Mutating a nanobody against a MazG domain protein

The target was the MazG nucleotide pyrophosphohydrolase domain-containing protein from Isobaculum melis.

Target sequence: MEKNGARIIELSRKVIDDSYTVVDYLEEGEDREAQEYLVLAKEGMDQLWYEIGVAEGTADSGRDVSELMYLMQYVYMASTGLTMAKGKIKC

Starting nanobody, numbered sequentially: QVQLVESGGGLVQPRGSLRLSCAASGFLSSNAPVSWYRQAPGKEREMVSTIRGRRGRTNYSDSVKGRFTISRDNAKNTVYLHMNSLKPEDTAVYYCNARLFLGDPWGQGTQVTVSS

Folding the sequences together gives this model.
């Protein structure tokens, strides 16, 4: 497997899912569990940025660049989800 | 951008059953809150049921509790409303809504009519 698009989508899904889980636990008053999932979301986001770097470094066609631009929509959603979850904890 | 499309509405007799589907186009997190609302003619839109969180926590309005079940199929990116023991007062347009980090999309609605 020489391209990592599916991995980027899966990591993005995980970050987003974990970010929603943070918010869900906070709304239930379960702050310790929310913090645990915030750590997971941050780790997932770090892995996601690593995979984006790999994808940028291995792009060798206009089609690869177009696919990367498409994948950045998922990355944007993940980044936004993490930011919103972090904001909920500090409030 | 996520778009929601409801389906499964129709005409059904009292005490009948119906399954509504809310299919998402684009990415919808399995943990995002998704709700069904309904609006009868001349009435305000009211919440019917919500499913949320990684464990699939559910909530129901008192008027439907015990008769309706909300569920989620993450593989199909779809949320269902299973309606049993239908009554004429359940007649309404049913809408699904998602609470996303980037917007709160609504579907176009599907008509449910309960009549003898």

All structures and binding effects described here were computed predictions, not experimental findings.

The first variant, A32P+R54H, changed CDR1 and CDR2. The starting nanobody had no reliable placement on the target, so neither old residue had assignable contacts. Modelled in complex with the target, the variant was seemingly a weaker binder. It had no dependable pose either, leaving the cause unclear.

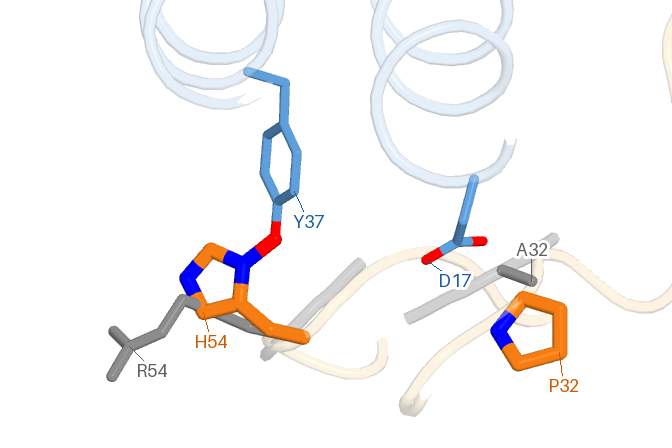
R54H and A32P near target Asp17 and Tyr37, with the old binder laid onto the new pose, old side chains gray, new ones orange and target residues blue. Throughout, dashed lines are the polar contacts of just the one model drawn; some don't hold up in repeat predictions, and the text doesn't count them.

A32S+R99G+F101I altered one CDR1 and two CDR3 residues of the starting design, again without known partners. Per the model, it probably lowered affinity. No clear binding mode emerged to explain why.

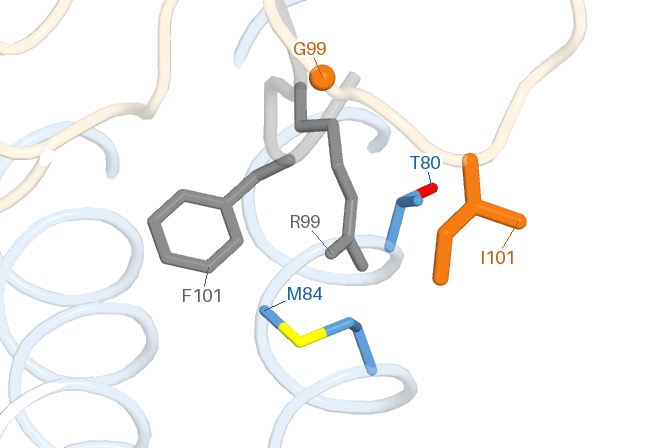
F101I and R99G near target Thr80 and Met84, with the old binder superposed on the new pose.

F27M+R52L+R57S replaced a CDR1 ring and two CDR2 arginines, whose contacts were also undefined. Predicted binding suffered. Losing two positive charges might be unhelpful against an acidic target, but the placement remained too uncertain to say.

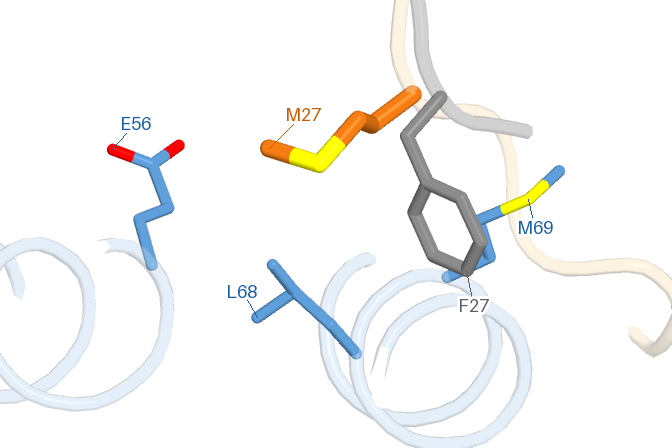
F27M near target Glu56, Leu68 and Met69, with the old binder superposed on the new pose.

S29E+R52G+L102F changed one residue in each CDR, none with an established partner. The modelled variant seemed to bind more weakly than the start, and offered no trustworthy interface to interpret.

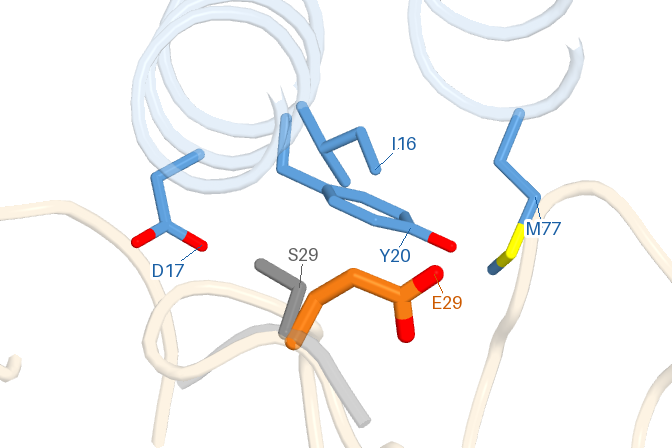
S29E with target Ile16, Asp17, Tyr20 and Met77.

L28F+R55F put phenylalanines into CDR1 and CDR2 of the still unplaced starting design. Per the model, this probably boosted affinity, and it became the best design so far. A defined pose appeared on the target's helices, with binder Phe55 lying against target Asp24, Tyr25 and Glu28, while binder Phe28 only grazed target Arg13. That made Phe55 the likelier contributor, although the mutations were not tested separately.

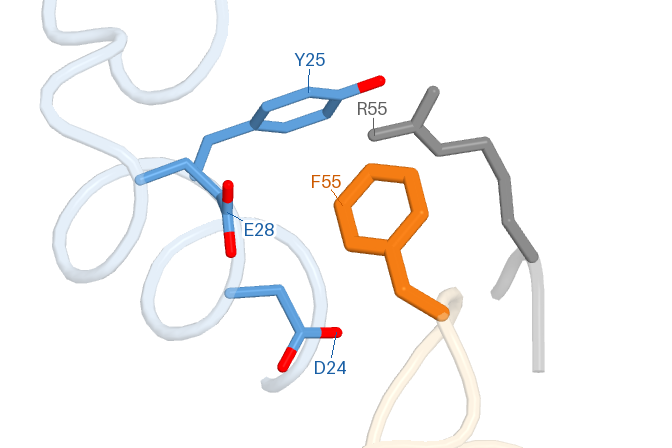
R55F with target Asp24, Tyr25 and Glu28.

S30D+R52T was built on that design, where binder Ser30 had a backbone hydrogen bond to target Asp17 and binder Arg52 a salt bridge with target Glu27. Predicted binding suffered, and the pose became uncertain. Threonine could not replace the salt bridge, and a new carboxylate beside Asp17 may have been repelled.

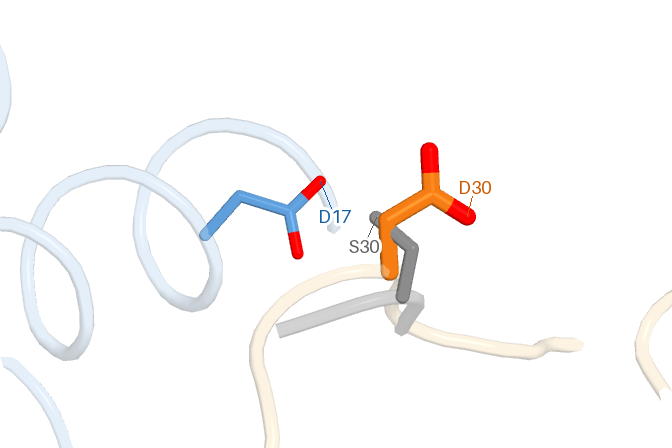
S30D with target Asp17.

In F27Y+R57N, the outgoing Phe27 had nestled among target Ile9, Arg13, Ile16, Tyr74 and Met77, and the outgoing Arg57 had paired with target Glu27 and Glu28. Modelled with the target, this variant was seemingly a far weaker binder, with no settled pose. A hydroxyl in largely nonpolar surroundings, the loss of the salt bridges, or both could have been responsible.

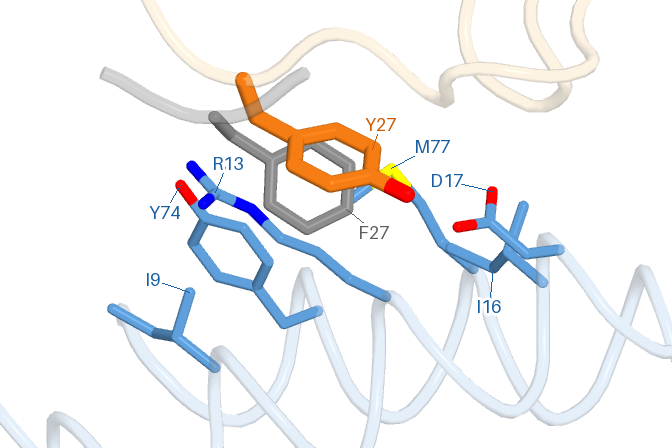
F27Y with target Ile9, Arg13, Ile16, Asp17, Tyr74 and Met77.

A32M+R99N changed two binder residues that met target Tyr20, Ala32 through packing and Arg99 through a backbone hydrogen bond. The model suggested lower affinity and no longer placed the nanobody reliably. Methionine may have been too bulky for the space beside the tyrosine, though its effect was not isolated.

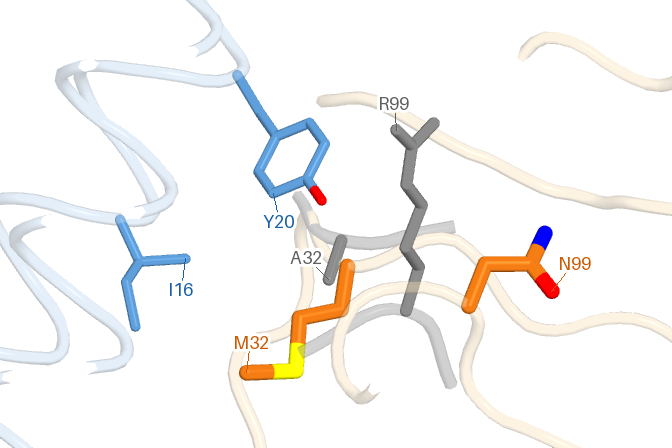
A32M and R99N with target Ile16 and Tyr20.

Next came N31V+R99D+L102M. Binder Asn31 had rested on target Asp17 and hydrogen bonded to it and to Thr21. Binder Arg99 had its backbone bond to target Tyr20, and binder Leu102 touched target Gln73 and Met77. Predicted binding improved greatly, and all three mutations were carried forward. Val31 packed against target Asp17 and Tyr20, Asp99 kept the backbone bond and added a hydrogen bond to Tyr20, and Met102 stayed on Met77. Binder Gln1 also gained backbone hydrogen bonds to target Tyr70 and Tyr74. A closer fit around Tyr20 plausibly outweighed the asparagine's lost bonds, but no single mutation could be credited.

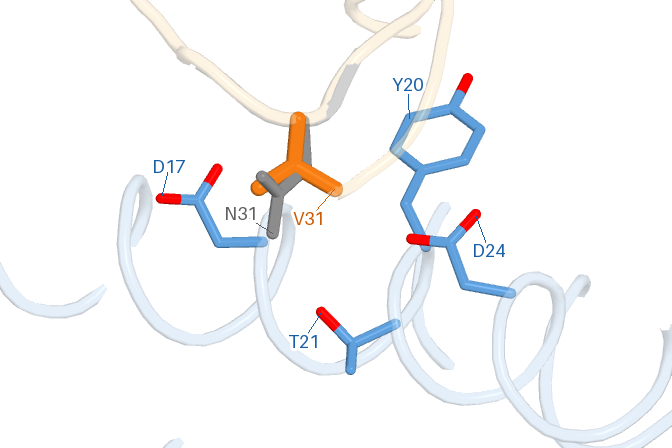
N31V with target Asp17, Tyr20, Thr21 and Asp24.

R54S+F55S+D99N replaced binder Arg54, which had a salt bridge with target Asp18, packing and a hydrogen bond at Thr21, and a backbone bond to Asp24. It also removed the Phe55 ring from target Asp24, Tyr25 and Glu28, and neutralized Asp99 beside target Tyr20. In the modelled complex, the variant seemed a far weaker binder and lacked a defined pose. Two serines were probably too short to preserve the CDR2 contacts, and the change at 99 may have added to the loss.

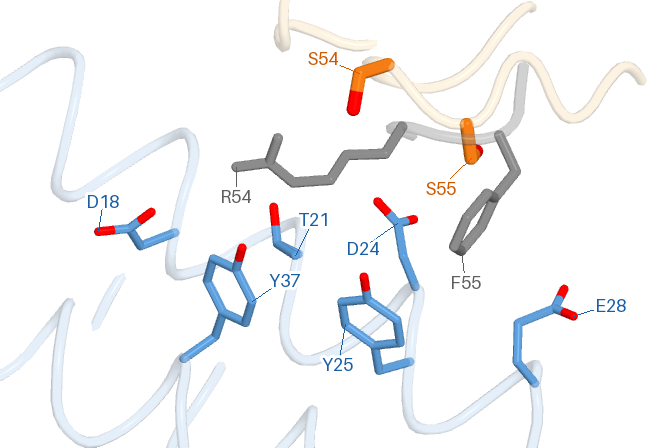
R54S and F55S near target Asp18, Thr21, Asp24, Tyr25 and Glu28, with the variant laid onto the earlier pose.

S29K+V31Y enlarged two CDR1 residues: Ser29, hydrogen bonded to target Asp17, and Val31, lying against target Asp17 and Tyr20. Per the model, affinity probably fell. Lys29 made a backbone bond to target Arg13, while Tyr31 packed and made a backbone bond at Asp17 but lost Tyr20. Binder Phe28 gained packing with target Arg13 and Met77, as did binder Arg54 with target Tyr37, yet binder Phe27 lost target Arg13, Ile16 and Tyr74. The larger side chains apparently shifted the loop and partly unseated that ring.

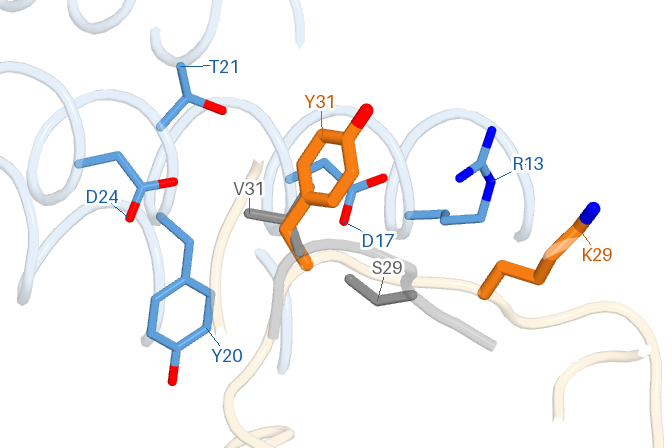
V31Y and S29K with target Arg13, Asp17, Tyr20, Thr21 and Asp24.

M102N+D104N lay in CDR3, where Met102 touched target Met77 and Asp104 had no persistent partner. Predicted binding improved, making this the best design so far. Asn102 still touched Met77 and Asn104 remained without a steady contact, so the contacts did not explain the gain. Removing a negative charge against an acidic target was one possible reason.

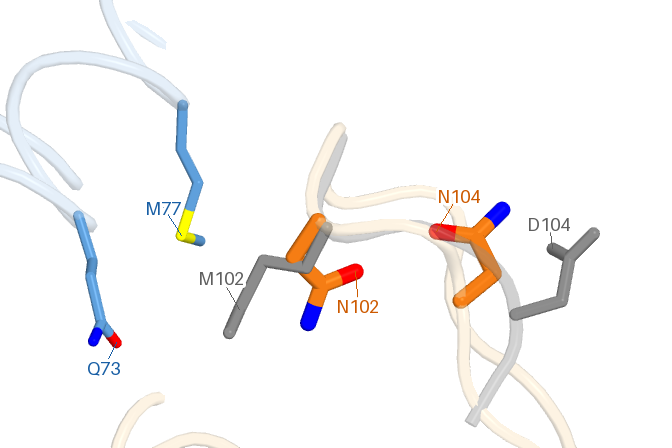
M102N and D104N with target Gln73 and Met77.

G53P+L100Q+F101Y followed. Binder Gly53 had only brushed target Asp24, and binder Leu100 target Ile16 and Met77, whereas binder Phe101 sat among target Tyr20, Met77, Thr80, Gly81 and Met84. As modelled, the variant was seemingly a far weaker binder and could not be placed with confidence. The mostly nonpolar site may have disfavored a tyrosine hydroxyl, though proline could also have distorted CDR2.

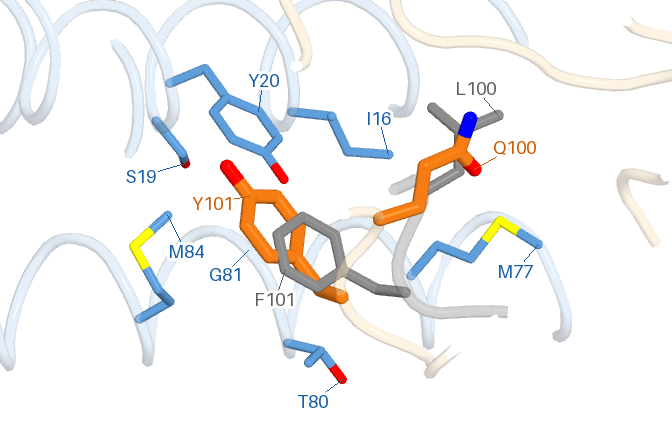
F101Y and L100Q with target Ile16, Tyr20, Met77, Thr80, Gly81 and Met84.

P33W+R54L+D99I replaced binder Pro33 and Asp99, both in contact with target Tyr20, and binder Arg54, bonded to target Thr21 and Asp24. Per the model, it probably lowered affinity sharply, and no reliable pose survived. Tryptophan may have crowded Tyr20, while leucine had no side-chain donor for Thr21.

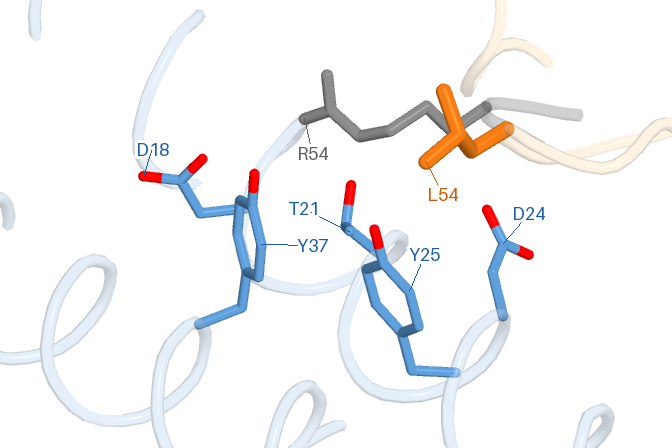
R54L with target Asp18, Thr21, Asp24, Tyr25 and Tyr37.

F55L+R57S exchanged the binder's ring on target Asp24, Tyr25 and Glu28, together with its arginine bridging target Glu27 and Glu28. Predicted binding suffered badly, and the placement became uncertain. Leucine presumably covered less of the helix, and serine offered no charge to the glutamates.

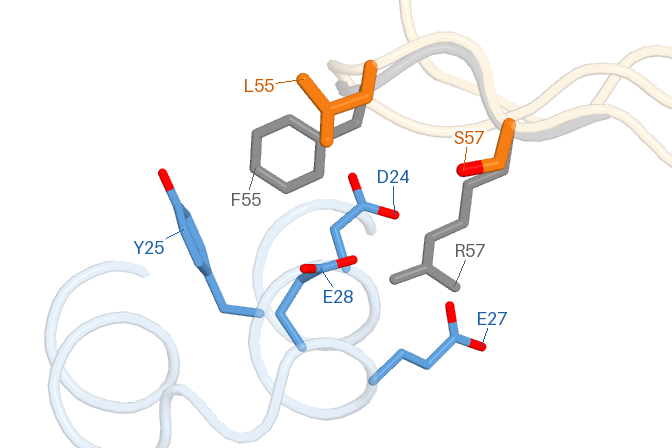
F55L and R57S near target Asp24, Tyr25, Glu27 and Glu28, with the variant laid onto the earlier pose.

F27W+F28Q+S29P changed consecutive CDR1 residues. Phe27 had occupied its site among target Ile9, Arg13, Ile16, Tyr74 and Met77, Phe28 had skimmed target Arg13, and Ser29 had hydrogen bonded to target Asp17. Modelled in complex, this seemed a far weaker binder. Yet Trp27 kept the same neighbours, Gln28 made a backbone bond to Arg13, Pro29 met Ile16, and binder Ser30 and Val31 gained hydrogen bonds to Asp17. These contacts did not account for the drop, though the larger ring or the proline might have strained the loop.

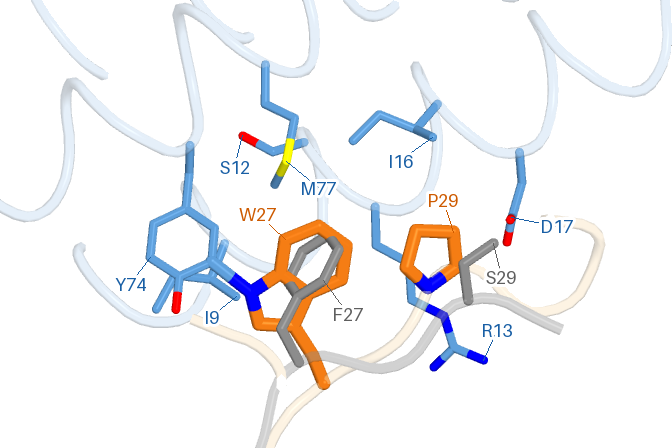
F27W and S29P with target Ile9, Arg13, Ile16, Asp17, Tyr74 and Met77.

The best design overall was the one reached with M102N+D104N. Relative to the start it carried L28F+N31V+R55F+R99D+L102N+D104N, and it was predicted to bind far better, through a confidently modelled interface.

Final nanobody: QVQLVESGGGLVQPRGSLRLSCAASGFFSSVAPVSWYRQAPGKEREMVSTIRGRFGRTNYSDSVKGRFTISRDNAKNTVYLHMNSLKPEDTAVYYCNADLFNGNPWGQGTQVTVSS

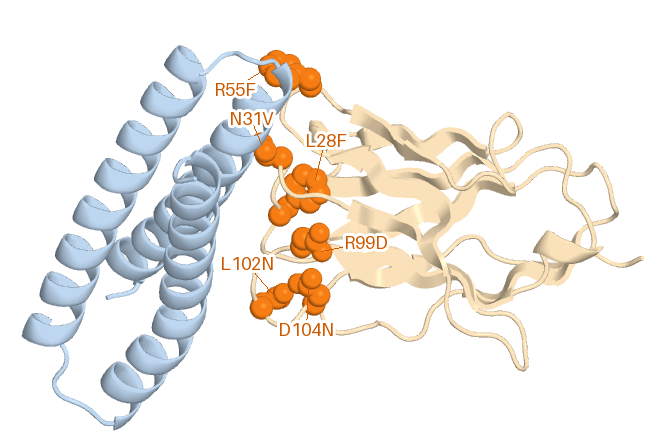
The whole final complex, with the target pale blue, the binder pale orange and side chains that differ from the start as orange spheres.

The predictions favored a binder with phenylalanines at 27 and 101, in the largely nonpolar sites sharing target Met77, and another at 55 against target Tyr25. Around target Tyr20 they favored the binder's compact Val31, Ala32 and Pro33, together with Asp99. The acidic stretch was best matched by positive charges and hydrogen bond donors: binder Arg52 and Arg57 at target Glu27, Arg57 also at Glu28, binder Arg54 at target Thr21, and binder Ser29 at target Asp17. Neutral asparagines were preferred as a pair at binder positions 102 and 104.

The predictions disfavored variants that removed the arginines at 52, 54 or 57, put acidic residues beside target Asp17, added bulk at binder positions 31 to 33, or replaced the anchoring phenylalanines, even with other aromatics. Because every variant combined mutations, these preferences remained inferences at the level of single residues.